Shaping a minibinder for the ribosome maturation factor RimM

The surface of bacterial RimM covered by this 65-residue minibinder is made of strands, loops and a short stretch of helix, with nonpolar side chains lying among charged ones. Every structure and outcome here is computed, and none comes from a binding experiment.

Target sequence: MNNPPDYEHLTWIGSVLGVHGLKGELRVRPLTDTPDYYLQEKELLLETREGLKKVEIDEIQVHKDVWLLRLSGLESREQAEAFKGMRLLIPDSRLRPLSKGEVFLHRLPGCQVYDRQGQDYGVVKGGFETGANLIYEVQHQGKEYMIPDAPGVVLELDLEARRMVIDPVPGLIDDGEKKANASSKNHKG

Starting binder: GPRRVFPPVTKKEVEKLVEEADEKGETFKEVLMKFLAEKLRRLLAGEIEEEEDEYAYLDFPYKRQ

Backbone model:
């Protein structure tokens, strides 16, 4: 039985700049580096003052570097003027697939962590930036580990397979504490 | 907890970048990448402090080295 998708994460994919022409087309700034990927989209979410509203799309075309967007039921300039400044959102499940070497940090939770021999080192719970490196928070058997995203430490990261491979060099794992005592101030999650 | 994407961009910053792209006739990506490079430089120079966590989730992923 298929359930409707939960709104776990929404991506801001477009910003309504204004109205195009007299027949209610919207001029939309794509907030993506692959605007052509979304030309077949049949619905998006519109962020209004009263909450999210599902909107159905009759047509999207690219003109220069904007989308010209025709929404179902929107047929005049006067109706379309109300949309200026609104945000168009899309569930993360409908974003284009990531290319090699790309990562969304907000998608890291849930990745399984292994060494080269396949030994289990737990699950990524999140990540953050400390000014020098990305740091992954990994939880295994009730313990927490901080794994820097550095060459030689994180050997593979595959968000589609939900898999991270590390080299657990001495001192990386099992410092004896879940939260690093030497940097108790550094806690930005 | 730690939910930041580095370098972060706020919703207010995105709104300004949308306007800038429209004025300059550039793509949003061009304007965004210039902004993020300068923001990183300023962060590394200690010129910017941590902002509010009203961050924008965009379809512009971080490229790892």
């Amino acid at each position: 039985m298929n359930n409707p998708p939960d709104y776990e994460h929404l991506t801001w994919i477009g910003s309504v700049l204004g109205v195009h022409g007299l027949k209610g087309e919207l001029r939309v700034r794509p907030l993506t580096d692959t605007p052509d990927y979304y030309l077949q989209e049949k619905e998006l979410l519109l962020e209004t003052r009263e909450g999210l509203k599902k909107v159905e799309i009759d047509e999207i075309q690219v003109h220069k570097d904007v989308w010209l967007l025709r929404l179902s039921g929107l047929e005049s300039r006067e109706q379309a003027e109300a949309f200026k400044g609104m945000r168009l959102l899309i569930p993360d499940s409908r974003l284009r697939p990531l290319s090699k070497g790309e990562v969304f940090l907000h998608r890291l939770p849930g990745c399984q962590v292994y060494d080269r021999q396949g030994q289990d080192y737990g699950v990524v719970k999140g990540g953050f930036e400390t000014g020098a490196n990305l740091i992954y928070e990994v939880q295994h058997q009730g313990k927490e580990y901080m794994i820097p995203d550095a060459p030689g430490v994180v050997l593979e990261l595959d968000l589609e397979a939900r898999r991270m491979v590390i080299d657990p060099v001495p001192g990386l794992i099992d410092d004896g504490e879940k939260k690093a005592n030497a940097s108790s101030k550094n806690h930005k999650g | 907890g730690p939910r930041r994407v580095f370098p972060p961009v706020t919703k207010k910053e995105v709104e300004k970048l949308v306007e800038e792209a429209d004025e300059k006739g550039e793509t949003f990506k061009e304007v965004l990448m210039k902004f993020l490079a300068e923001k990183l430089r300023r962060l590394l120079a200690g010129e910017i402090e941590e902002e509010e966590d009203e961050y924008a989730y965009l379809d512009f992923p971080y490229k790892r080295q």

Each mutant is made from the working design, the best so far, and compared with it. Swaps always name binder residues.

What do E15->H, E26->I, K63->R and R64->L do together? Binder E15 and R64 form salt bridges with target R87 and D149 respectively, binder K63 rests on target E102, and binder E26 has no steady partner. Predicted affinity stays about level, and the starting design is kept. Both bridges vanish, while the new arginine hydrogen bonds to the target K100 backbone and the leucine meets target V103 and L134. Gains may offset losses.

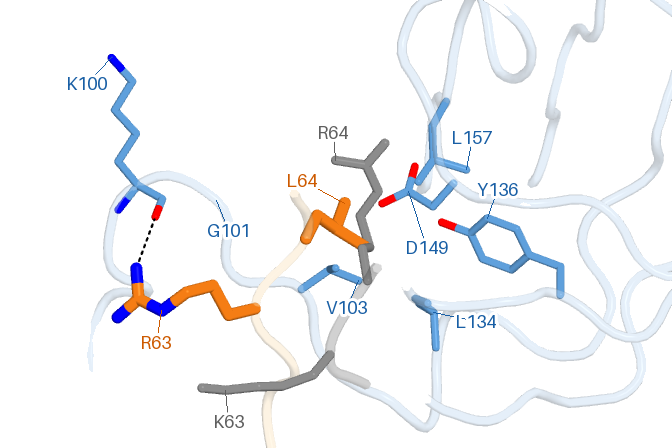
R64->L and K63->R near target K100, V103, L134 and D149, with the old binder overlaid on the new pose, old side chains gray, new ones orange and target residues blue. Here and below, any dashes link polar atoms that lie close in one sampled model; a bond that most other predictions lack is treated as absent in the text.

What about K63->Q alone, replacing the strand lysine beside target E102? The modelled interaction is essentially unchanged, so the swap is not kept. Glutamine, like arginine, bonds to the target K100 backbone, suggesting that this position needs no positive charge.

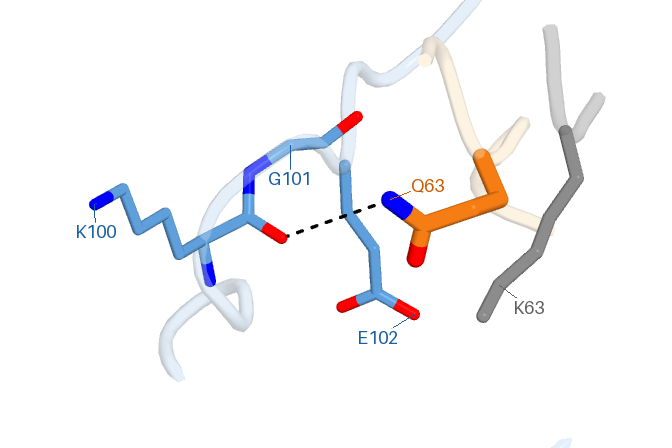
K63->Q beside target K100, G101 and E102.

How does a mutant with A21->V and L58->G fare? The alanine, in the first helix, has no lasting target contact, while the loop leucine lies against target W12 and L31. The pair is computed to be unfavorable and is dropped. No reliable pose emerges. Glycine removes a nonpolar side chain and loosens the backbone, a plausible cause, though the valine may contribute.

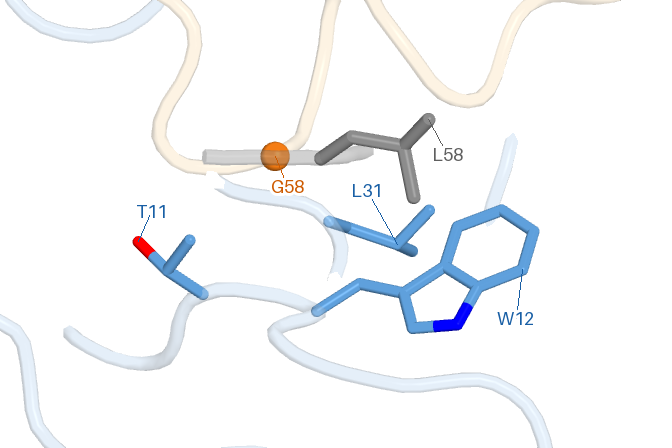
L58->G near target T11, W12 and L31.

What happens with Y62->F? This strand tyrosine pairs its backbone with target V103 and leans on target V103 and L134. Predicted binding hardly moves, and tyrosine stays. Phenylalanine keeps the backbone bond and shifts its packing to target L105, so the hydroxyl seems dispensable.

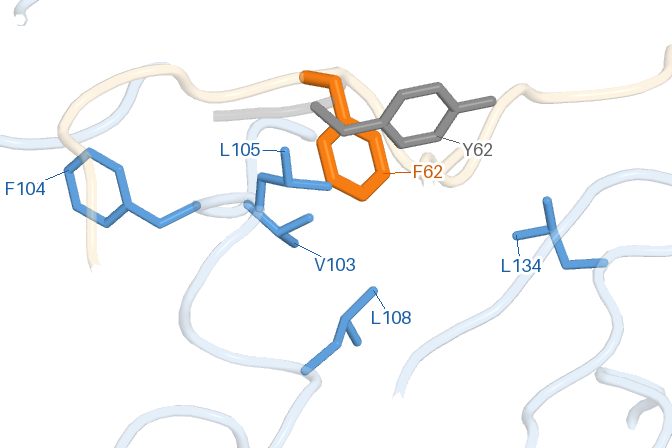
Y62->F among target V103, L105 and L134.

And if Y62->F comes with L58->W, replacing the leucine on target W12 and L31? This mutant is predicted to weaken binding and is set aside. Its pose is uncertain. Since Y62->F was neutral alone, suspicion falls on tryptophan, which may be too bulky for the leucine's place.

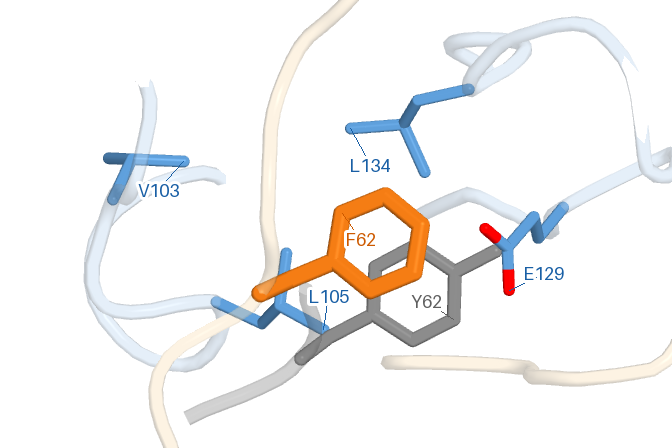
Y62->F with target V103, L105, E129 and L134.

What comes of D22->E, L32->I, D59->P and P61->I? Binder D22 forms a salt bridge with target R29, and binder L32 has no regular target contact. The loop aspartate at 59 hydrogen bonds to target T32 and Y38, while the proline at 61 sits on target L98, E102 and F104. Predicted affinity increases greatly, and all four swaps enter the working design.

The longer glutamate reaches both target R27 and R29. The new proline nestles against target T11, T32, L95 and F104. Isoleucine at 61 keeps the old packing partners and adds target R96, plus a bond from its backbone to target D33. Binder F60 gains backbone pairing with target L105, although binder Y57 loses its pairing with target W12 and binder K29 its bridge to target D33. Fuller nonpolar packing around target F104 may explain the gain, but no single swap can be credited.

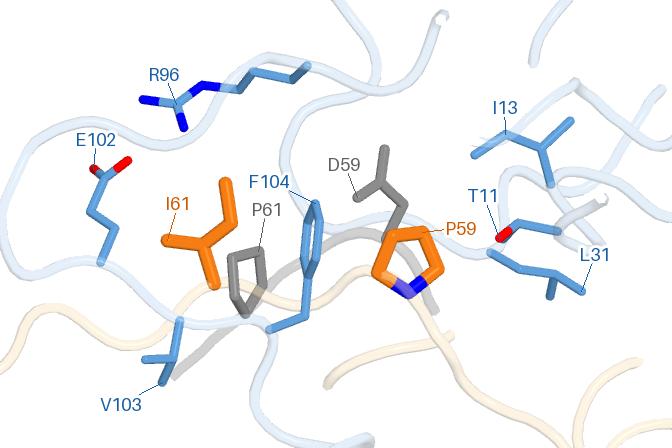
D59->P and P61->I near target T11, R96, E102 and F104.

What is the effect of F6->A with F60->I? Binder F6, on the first strand, lies over target G126 and G127 amid target L105, L108, P109, L134 and Y136. Binder F60 touches target L31, T32, D33 and H106. The modelled interaction gets much weaker, and neither swap is kept. There is no dependable pose, but replacing both rings with smaller groups probably leaves gaps.

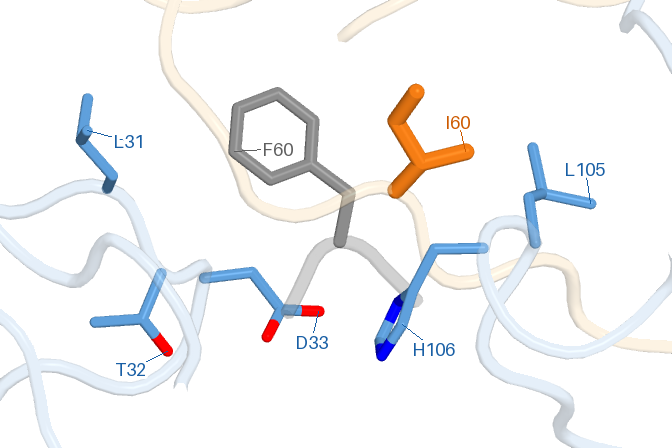
F60->I beside target L31, T32, D33, L105 and H106.

How about Y57->P and F60->Y, in the same loop? The old tyrosine contacts target R107, and the phenylalanine pairs its backbone with target L105. Predicted affinity decreases sharply, leaving the working design as it is. The mutant cannot be placed with confidence. Proline may distort the loop, or the added hydroxyl may lack room.

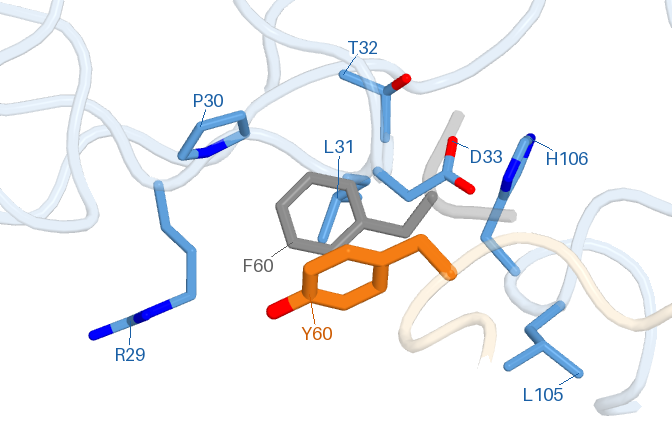
F60->Y near target L31, D33, L105 and H106.

What follows from F6->W and V14->I? The phenylalanine occupies the patch around target G127, and the valine, in the first helix, touches target W12 and L31. The combination is computed to be strongly unfavorable and is discarded. Isoleucine keeps the valine's partners. Tryptophan picks up target K125 but loses target L108, L134, Y136 and the backbone bond to target G127. The larger ring seems to seat poorly, though its effect is not isolated.

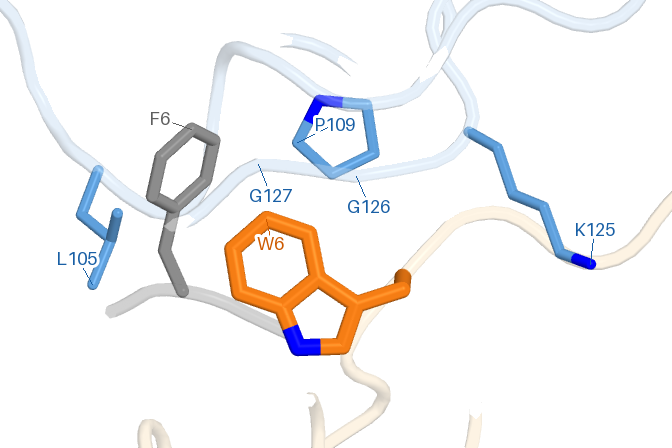
F6->W by target L105, P109, K125 and G127, with the old binder overlaid on the new pose.

Where do L58->I and I61->K lead? The leucine now touches target L31 and H106, and the isoleucine target R96, L98, E102 and F104. They are predicted to weaken binding greatly, so both are dropped. No trustworthy pose shows why. Lysine may bring charge into a partly nonpolar site, or the altered branching at 58 may fit badly.

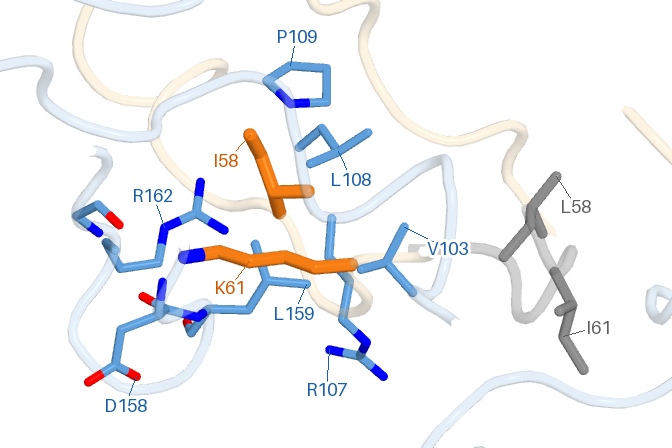
I61->K and L58->I overlaid on the earlier pose, with target V103, R107, L108 and P109.

What if F6->L is joined by F28->D? The first ring covers target G126 and G127, and the other reaches from the second helix to target R29 and L31. The modelled interaction becomes far weaker, and the mutant is not adopted. Its placement is unresolved. Aspartate could in principle pair with target R29, but lost aromatic packing at either site may matter more.

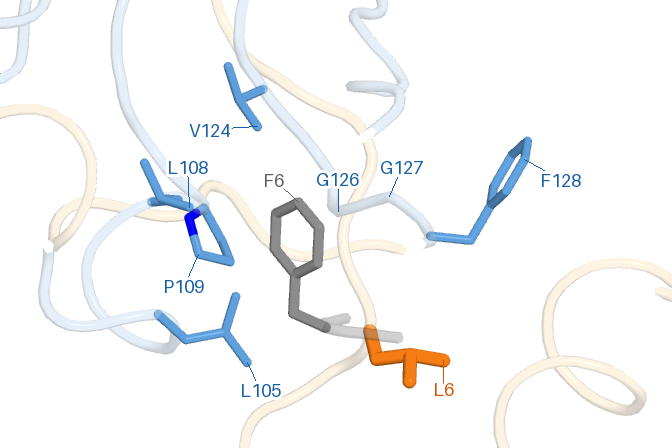
F6->L overlaid on the earlier pose, near target L105, L108, P109 and G127.

How do F6->Y and I61->L compare with the working design, whose residues touch target L134 and F104 respectively, among others? There is a large decrease in predicted affinity, and neither is retained. With no firm pose, the cause remains a guess: a hydroxyl may be costly to bury, or leucine may suit the strand less than isoleucine.

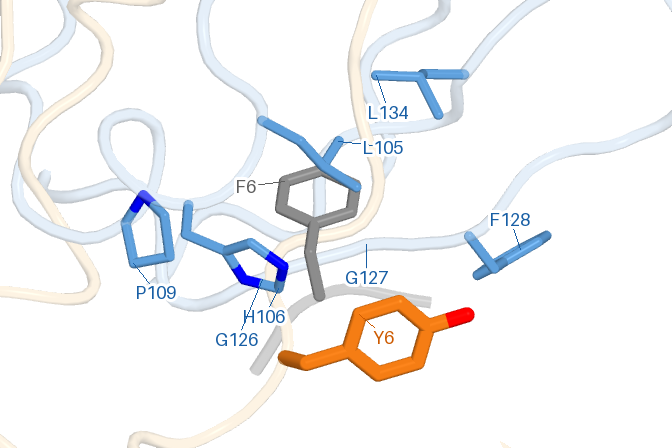
F6->Y overlaid on the earlier pose, near target L105, P109, G127 and L134.

What do the loop swaps R3->K and T27->S bring? The arginine only grazes target E129, and the threonine rests on target D65. The pair is computed to be favorable, and both join the working design. Lysine brushes target E129 just as lightly, and serine has no steady partner, so the contacts do not explain the gain.

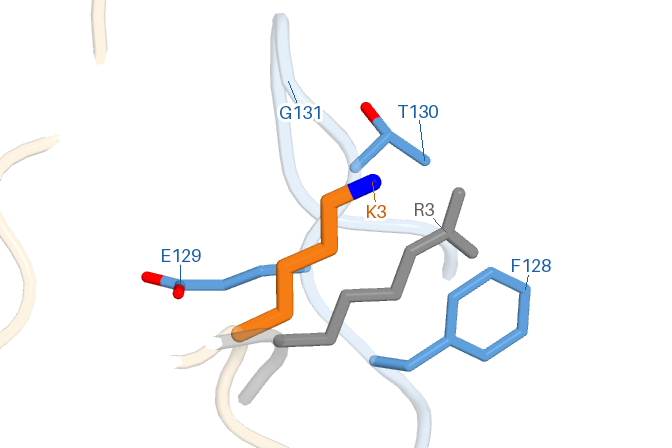
R3->K beside target F128, E129 and T130.

What does V14->W do where valine meets target W12 and L31? It is predicted to weaken binding by a wide margin, and valine stays. No convincing pose is found. Isoleucine preserved these contacts earlier, so tryptophan probably exceeds the room between helix and target.

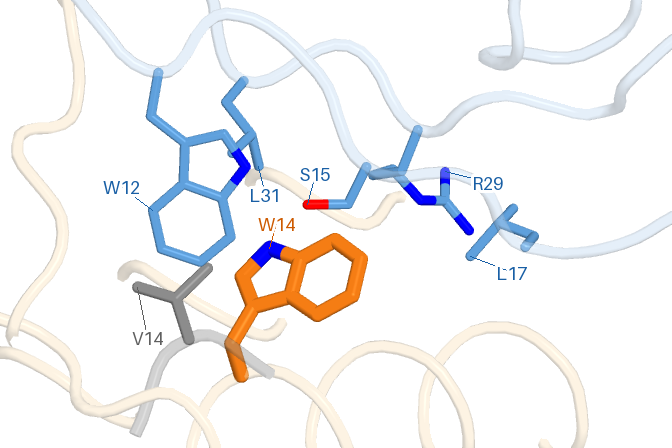
V14->W among target W12, S15, R29 and L31.

What about F6->L by itself? The ring still lies over target G126 and G127 and now also touches target F128. The swap is computed to be highly unfavorable and is left out. The pose is again uncertain, but here the loss belongs to position 6 alone. Leucine is also nonpolar, so the patch appears to need phenylalanine's flat shape and size.

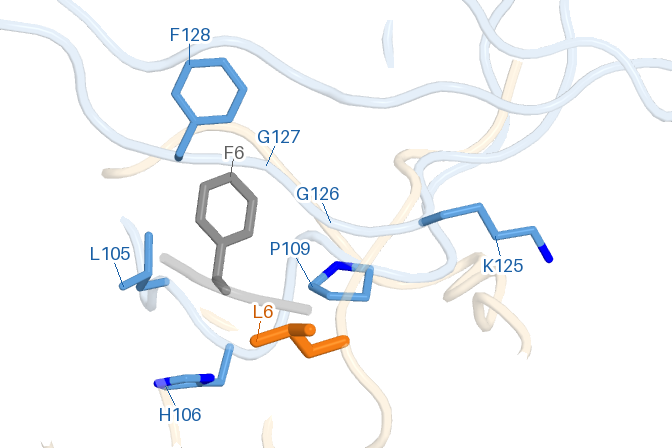
F6->L overlaid on the earlier pose, with target L105, G126, G127 and F128.

What happens with P7->A, at a loop proline that just skims target K125 and G126? The modelled interaction gets stronger, and the swap is carried forward. The alanine backbone hydrogen bonds to target H106, perhaps through the amide hydrogen that proline lacks. Binder L40 moves from target F128 to target G126 and G127, binder L44 gains target K125, and binder E22 loses its bridge to target R29.

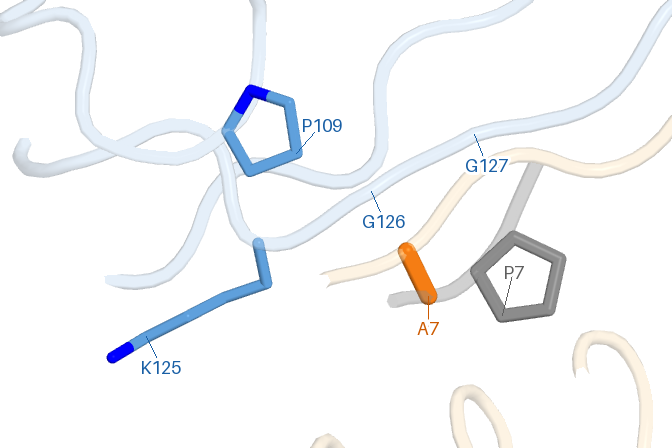
P7->A near target P109, K125, G126 and G127.

This last mutant is the best overall, carrying R3->K, P7->A, D22->E, T27->S, L32->I, D59->P and P61->I. Its predicted binding is far stronger than that of the start, and its interface is modelled with confidence.

Final binder: GPKRVFAPVTKKEVEKLVEEAEEKGESFKEVIMKFLAEKLRRLLAGEIEEEEDEYAYLPFIYKRQ

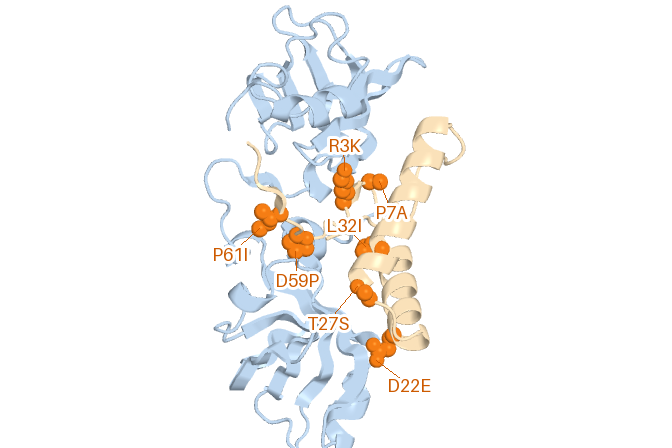
The whole final complex, with the target pale blue, the binder pale orange and side chains that differ from the start as orange spheres.

What, then, does RimM want from a binder? The predictions favor phenylalanine at binder position 6, over target G126 and G127, followed by alanine rather than proline. They favor a compact nonpolar residue at 14 against target W12 and L31. The best design also holds target L31 with binder F28 and L58, and pairs binder E15, E22 and R64 with target R87, R27 and D149 respectively. Binder P59 and I61 cover target F104, while the backbone at binder 60, 62 and 64 pairs with target L105, V103 and G101. Support for those side chains comes from contacts and combined swaps.

The predictions tolerate phenylalanine at 62 and glutamine at 63. They argue most directly against leucine at 6 and tryptophan at 14. With less certainty about the individual swaps, they also favor avoiding other replacements at 6 and leaving binder F28, Y57, L58, F60 and I61 in place.